A binder for this site on an N-acetyltransferase from Pontibacter must solve a mixed chemical problem. Aromatic rings lie among amides and charges of both signs, across helices and loops, so covering the rings risks burying polar groups without partners. The binder here is a nanobody. Every structure and outcome below is a prediction, with no measured affinity behind it.

Target sequence: MEFLIRLATPQDMPWINAQYRTVQFQESELHHEIILLATNGGQPAGMGRLVKVSDEVLELGGMFVCEPYRGSGLARKLVKALLEKAGPKTIYCLPFAHLRAFYESCGFEPVADHASVPGKVLEKWTWCNQTYPDKTLLLTQQT

Starting nanobody: QVQLQESGGGLVQAGGSLRLSCAASGNIDSRDPMGWYRQAPGKEREFVAAIWYGGGTIYADSVKGRFTISRDNAKNTVYLQMNSLKPEDTAVYYCASGYFSYWGQGTQVTVSS

A model of the two together, with the target as the first chain:
């Protein structure tokens, strides 16, 4: 399998957002986010996004890998590509708890001091834990 | 700031229907979800339903199939259509926006047997 990872275009967005609805994630918009799409032989294979929280803070999320490509290492390639696009920022991610080992292997760590976290990120984390049935973690890295 | 005003609560017999509305005003961030939460006496507040600006929805298992959340983006208004109501649906229903930054005052829903 050889994946091409590129910026999403407006033409990609209907497919991307259809997948996000199936997993009950917020839909993405190109003008507020950096969205990377992975393809295999021209077929969509997965995506992920960086959402601006502030000039210095981003949220990494929206990680989705199509079932045929799960376990292929694509999620790791997407995270690495997103971190490269982020540049030198503080990055938060809010993954479900069963993904802890994966995101920690990508350089994320638990937030040590919740008082230093932007209010919007803390509110989203609390909201996720009261809305989704799975526990949501609050992880961070400095890039 | 965002202000939220709920309406549409009341007393209804089991099996009946109600439609709640939540009108939002002020400096609304369209990327934030809007949703409904409820609190019965002596219980913790619980999630009911949420909706994104783009129309994607999330429902609590206890209301899935009976309640429908919708929104009118031009009016910044979110609706909760509640069908097949049960006595256990009795609660104060709160509208929330901005990941819990903003809350309405609540509207009472009472379902009699």
């Amino acid at each position: 399998m050889e994946f091409l990872i590129r910026l999403a275009t407006p033409q990609d967005m209907p497919w991307i957002n259809a997948q996000y609805r199936t997993v009950q994630f917020q839909e993405s918009e190109l003008h507020h986010e950096i969205i990377l799409l992975a393809t295999n032989g021209g077929q969509p294979a997965g995506m992920g996004r960086l959402v601006k929280v502030s000039d210095e803070v981003l949220e990494l999320g929206g990680m989705f890998v199509c079932e045929p490509y799960r376990g292929s290492g694509l999620a790791r390639k997407l995270v690495k590509a997103l971190l490269e696009k982020a540049g030198p920022k503080t990055i938060y991610c809010l993954p479900f708890a069963h993904l802890r080992a994966f995101y920690e292997s990508c350089g994320f760590e638990p937030v040590a001091d919740h008082a230093s976290v932007p209010g919007k990120v803390l509110e989203k984390w609390t909201w996720c834990n009261q809305t989704y049935p799975d526990k949501t973690l609050l992880l961070t890295q400095q890039t | 700031q965002v202000q939220l005003q709920e309406s549409g609560g009341g007393l209804v017999q089991a099996g009946g229907s109600l439609r709640l509305s939540c009108a939002a005003s002020g400096n609304i961030d369209s990327r934030d979800p809007m949703g409904w939460y409820r609190q019965a006496p002596g219980k913790e507040r619980e999630f009911v339903a949420a909706i994104w600006y783009g129309g994607g929805t999330i429902y609590a298992d206890s209301v899935k199939g009976r309640f429908t959340i919708s929104r009118d983006n031009a009016k910044n208004t979110v609706y909760l259509q509640m069908n097949s109501l049960k006595p256990e649906d009795t609660a104060v229903y709160y509208c929330a926006s901005g990941y819990f930054s903003y809350w309405g005052q609540g509207t009472q829903v009472t379902v009699s047997s």

Numbering runs sequentially along each chain and follows no antibody scheme. All mutations are in the binder, and each design is made from and compared with the incumbent, the best design so far.

## Design 1

Do P33D, A50L, G54L and F100R improve, impair or maintain binding?

Result: They likely impair it severely, and no reliable pose emerges. In the starting design, Pro33 (CDR1) and Phe100 (CDR3) rest on the target's Trp127, Ala50 (CDR2) grazes it, and Gly54's backbone hydrogen-bonds to the target's Arg21. Adding charge and bulk around that ring may spoil a close, nonpolar fit.

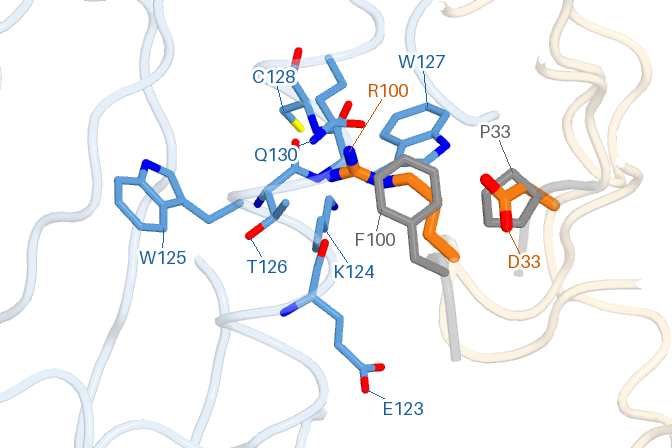
F100R and P33D on the earlier pose near the target's Trp127 and Gln130, with old side chains gray, new ones orange and target residues blue. Throughout, dashed lines are the polar contacts of just the one model drawn; the text follows the consensus of the predictions, so the two can differ.

## Design 2

How would you characterise binding after G55S, I58D, Y59W and Y99T?

Result: Greatly impaired binding is predicted, with no dependable placement. Gly55 and Tyr59 hardly meet the target, but Ile58 (CDR2) covers its Gln24, Thr131 and Tyr132, and Tyr99 (CDR3) spans its Lys120, Glu123, Lys124 and Trp127. Shorter, polar replacements plausibly uncover both patches.

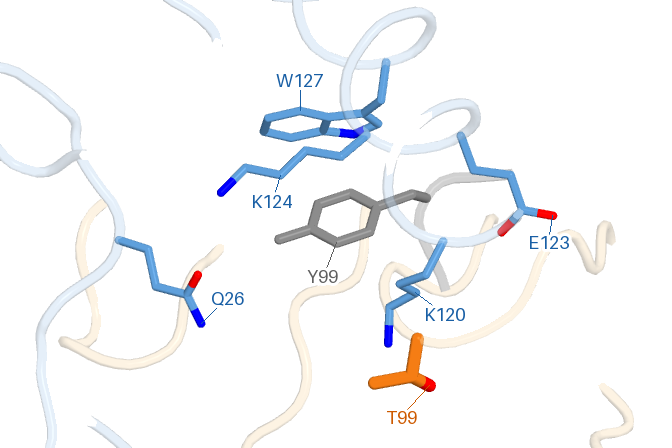
Y99T on the earlier pose, beside the target's Lys124 and Trp127.

## Design 3

Would I58L, Y99K, F100T and S101N make the binder better?

Result: Probably not; it looks far worse, and its pose is uncertain. Both CDR3 rings that lie against the target's Trp127 are gone, and Lys99 could bring positive charge near the target's Lys120 and Lys124. The individual costs cannot be separated.

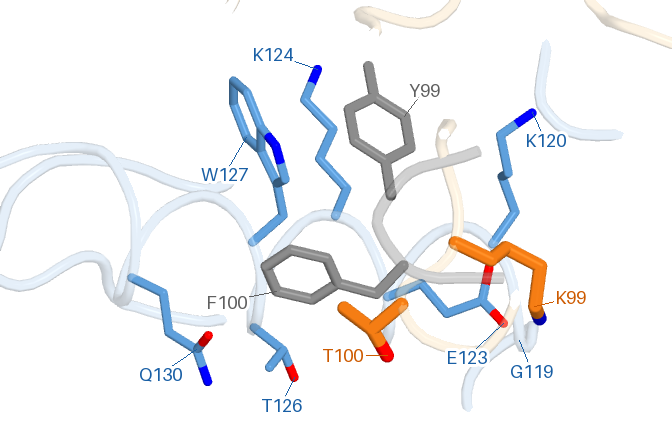
Y99K and F100T on the earlier pose, near the target's Lys120, Lys124 and Trp127.

## Design 4

Do Y99H and S101A strengthen, weaken or preserve binding?

Result: They likely weaken it sharply, leaving no trustworthy pose. Histidine offers a smaller ring than tyrosine, and alanine lacks the hydroxyl with which Ser101 hydrogen-bonds to the target's Glu123. Either loss could loosen CDR3.

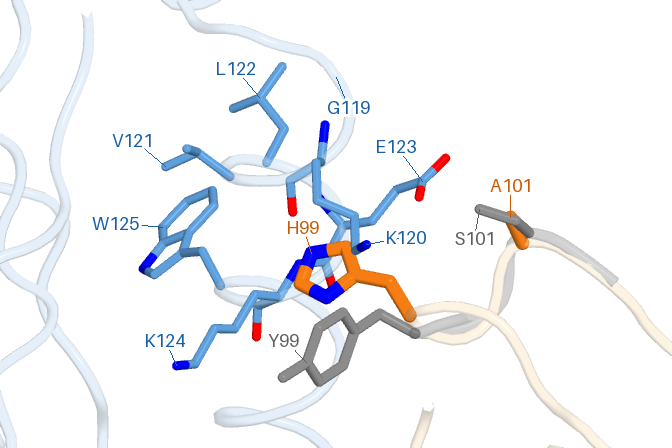
Y99H and S101A on the earlier pose, near the target's Glu123 and Lys124.

## Design 5

What is the binding outcome of W52F with F100A?

Result: Improved binding is predicted, and this design becomes the incumbent. Phe52 (CDR2) keeps tryptophan's contacts with the target's Gln26 and Trp127 and also reaches its Phe25, suggesting that the smaller ring seats better. Ala100 only brushes the target, so a ring there appears dispensable. A backbone hydrogen bond from Gly56 to the target's Glu27 replaces the one from Gly54 to its Arg21. Neither mutation can take sole credit.

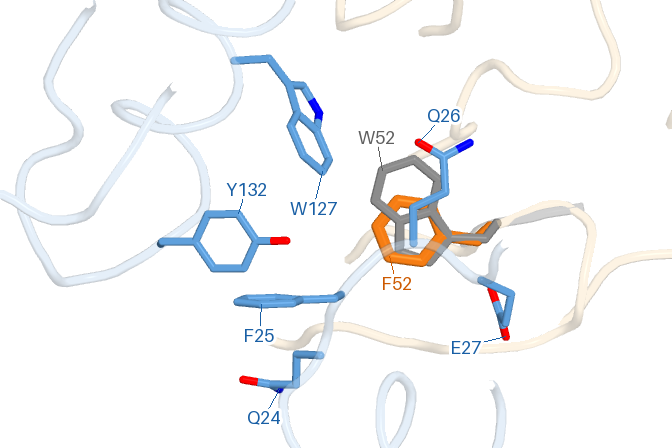
W52F among the target's Phe25, Gln26 and Trp127.

## Design 6

Would P33Q and G56A make a better binder?

Result: Probably not; it looks much worse. Gln33 still meets the target's Trp127, but Ala56 leans on the target's Arg21 in place of the backbone bond to its Glu27. The pose shifts: Asp32 loses its salt bridge to the target's Lys120, and Tyr99 leaves that lysine and the target's Glu123. The CDR2 turn may need glycine's flexibility.

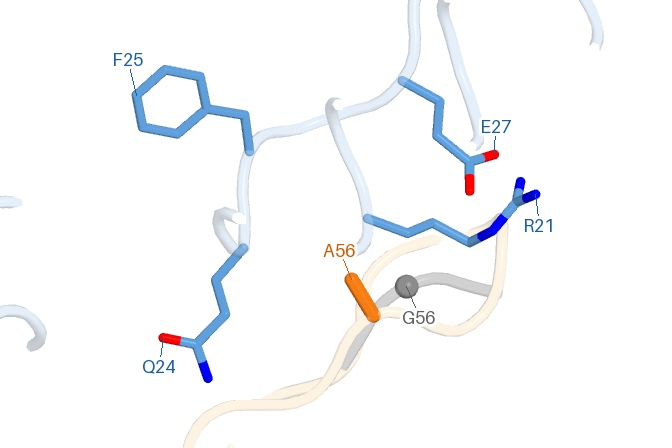
G56A near the target's Arg21 and Glu27.

## Design 7

Do R31Y, F52Y, G56S and I58T improve, impair or maintain binding?

Result: They likely impair it greatly. Ser56 hydrogen-bonds to the backbone of the target's Phe25, and Thr58 to its Gln24, but Tyr52 no longer covers that phenylalanine and Thr58 leaves the target's Thr131. Tyr31 drops Arg31's backbone bond to the target's Gln26, and Asp32's salt bridge goes too. The new polar contacts seem not to repay these losses.

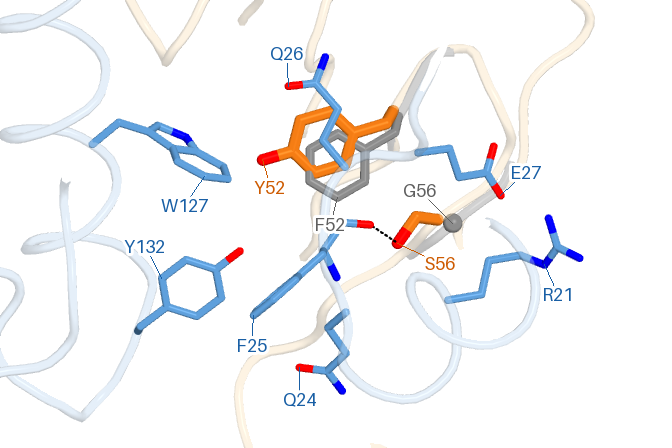
F52Y and G56S near the target's Phe25, Gln26 and Trp127.

## Design 8

How would you describe binding with R31I, F52Y, G55S and S101A?

Result: Much weaker binding is expected. Tyr52 keeps the ring contacts and adds a hydrogen bond to the target's Tyr132. However, Ile31 and Ser55 make no lasting contact, Ala101 cannot bond to the target's Glu123, and Gly56's backbone bond and Asp32's salt bridge disappear. These scattered losses may outweigh the gain.

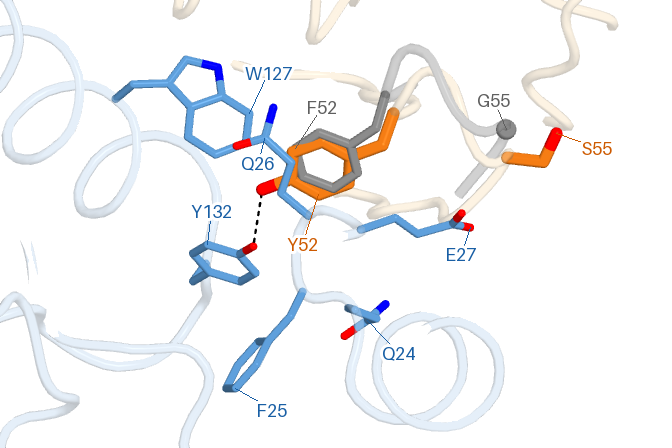
F52Y and G55S near the target's Glu27, Trp127 and Tyr132.

## Design 9

Would I58Y and S101N help the binder?

Result: Probably not; it looks far worse. Tyr58 covers the same target residues as isoleucine, while Asn101 touches the target's Glu123 without hydrogen-bonding to it. Gly56's backbone bond also goes. The missing bonds, or a poorly accommodated tyrosine hydroxyl, could be responsible.

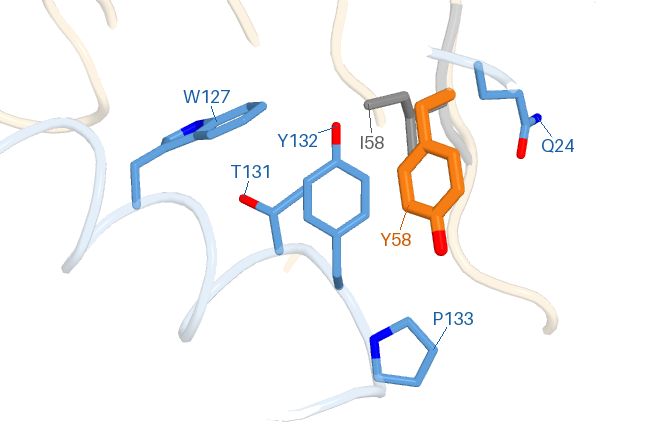
I58Y beside the target's Gln24, Thr131 and Tyr132.

## Design 10

Do G56N and Y99D raise, lower or maintain affinity?

Result: They likely lower it steeply, and the model finds no convincing pose. In the incumbent, Tyr99 hydrogen-bonds to the target's Gln26 as well as lying along the helix bearing its Trp127. Aspartate might complement the nearby lysines but cannot supply that broad surface, and Asn56 may strain the turn.

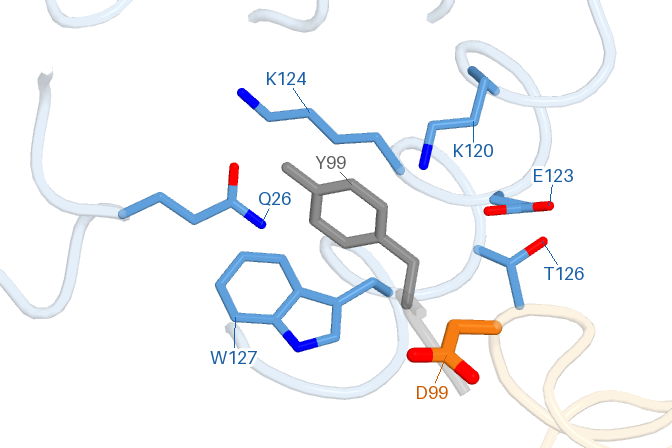
Y99D near the target's Gln26, Lys124 and Trp127.

## Design 11

What outcome follows from R31Y with Y99D?

Result: Severely impaired binding is predicted, again without a settled pose. Arg31 and Tyr99 both hydrogen-bond to the target's Gln26 in the incumbent. Gly56 is intact this time, which strengthens the suspicion that Asp99 is costly, though Tyr31 may contribute.

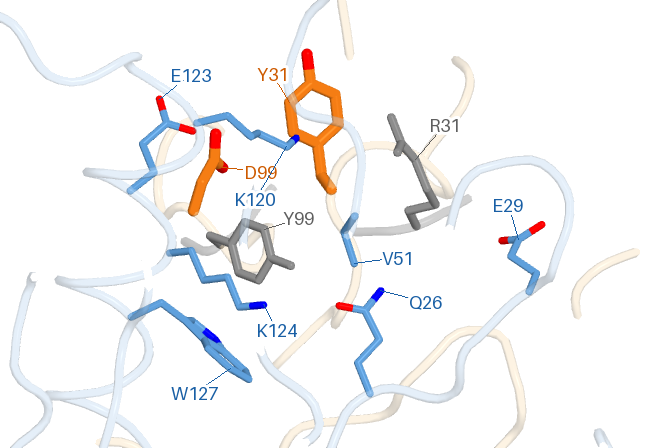
Y99D and R31Y on the earlier pose, near the target's Gln26, Glu29 and Trp127.

## Design 12

Would G56A and S101D make the binder better?

Result: Probably not; it looks much worse and cannot be placed with confidence. Asp101 would put a carboxylate where serine bonds to the target's Glu123, inviting repulsion. Ala56 may again disturb the backbone that meets the target's Glu27.

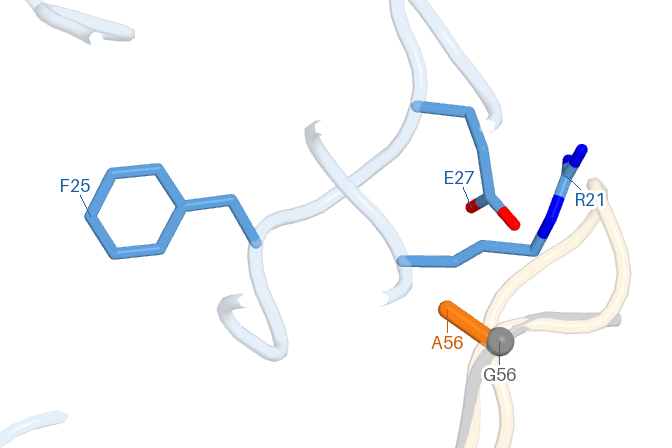
G56A on the earlier pose, near the target's Arg21 and Glu27.

## Design 13

Do S30I, R31V, Y53R and I58F improve, impair or maintain binding?

Result: They likely improve it, and this design becomes the incumbent. Phe58 keeps isoleucine's contacts and extends to the target's Trp127, which Tyr58 did not reach. Arg53 (CDR2) forms a salt bridge with the target's Glu29, where tyrosine had no stable partner. Ile30 and Val31 make no lasting contact, and Asp32 takes over hydrogen bonding to the target's Gln26 from Arg31. Framework Tyr37 moves its hydrogen bond from the target's Trp127 to its Gln130.

Asp32's salt bridge and Gly56's backbone bond both vanish, so neither appears essential. Phe58 and Arg53 are plausible sources of the gain, but neither is tested alone.

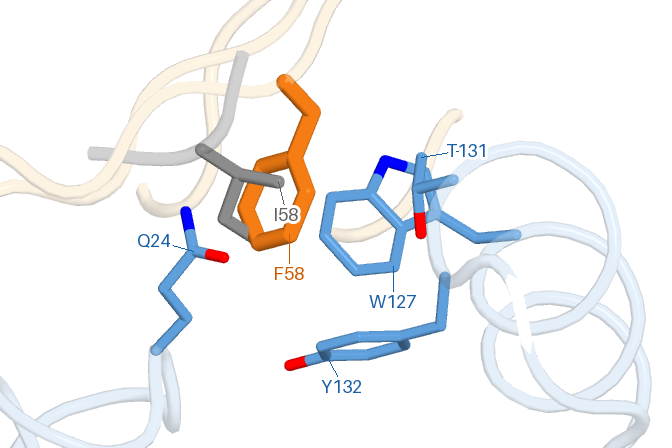
I58F among the target's Gln24, Trp127, Thr131 and Tyr132.

## Design 14

How would you characterise binding after P33R and F52Y?

Result: Greatly impaired binding is predicted, with no reliable pose. Pro33 and Phe52 both lie against the target's Trp127. A long, charged arginine and an added hydroxyl may crowd that nonpolar contact.

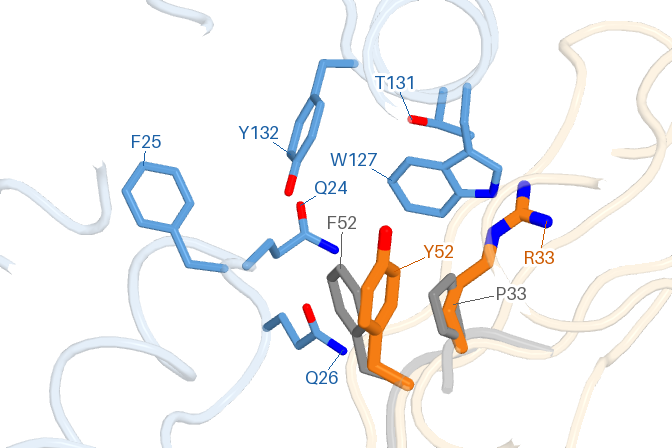
F52Y and P33R on the earlier pose, near the target's Phe25, Gln26 and Trp127.

## Design 15

Would F52W and Y99G make a better binder?

Result: Probably not; it looks far worse. The nanobody adopts a different pose, with Trp52 against the target's Trp15 and Pro44 and hydrogen-bonded to its Asp12, while Gly99 merely skims its Thr9 and Pro10. Since Trp52 suits the original site in the starting design, losing Tyr99 is the likelier cause.

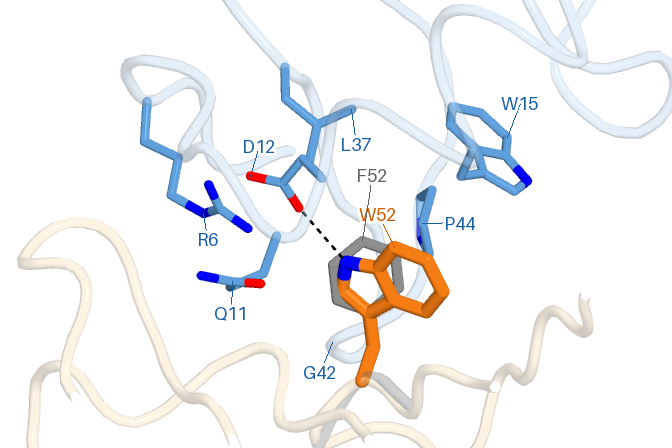
F52W, with the old binder laid onto the new pose, near the target's Asp12, Trp15 and Pro44.

## What this target wants

Design 13 is the best overall, carrying S30I, R31V, W52F, Y53R, I58F and F100A. It is predicted to bind far better than the start, with a confidently modelled interface.

Final nanobody: QVQLQESGGGLVQAGGSLRLSCAASGNIDIVDPMGWYRQAPGKEREFVAAIFRGGGTFYADSVKGRFTISRDNAKNTVYLQMNSLKPEDTAVYYCASGYASYWGQGTQVTVSS

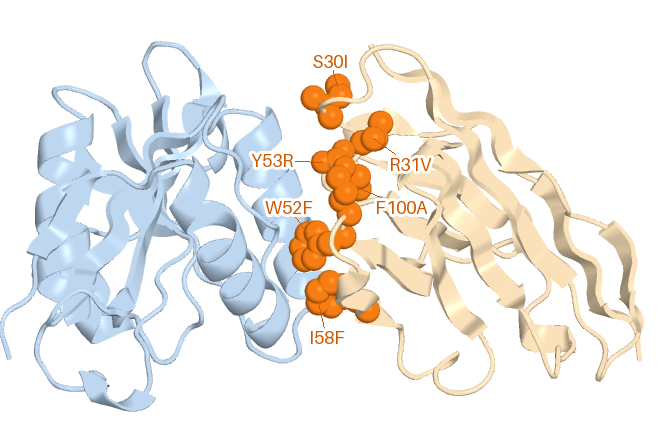
The final complex, with the target pale blue, the binder pale orange and side chains that differ from the start as orange spheres.

The predictions favor surrounding the target's Trp127 with compact nonpolar residues, Pro33 and Ala50, and aromatic ones, Phe52, Phe58 and Tyr99. Framework Tyr37 and Phe47 add cover at the target's Gln130 and Thr131. Around this core they favor matched polar partners: Arg53 for the target's Glu29, Ser101 for its Glu123, Asp32 and Tyr99 for its Gln26, and Thr57's backbone for its Gln24. Binder position 100 can be small.

They disfavor replacing Tyr99, Pro33, Gly56 or Ser101, and putting tyrosine at binder position 52 or 58. Because every mutation comes with others, these cautions are inferences, best supported where several different replacements fare badly, as at Tyr99.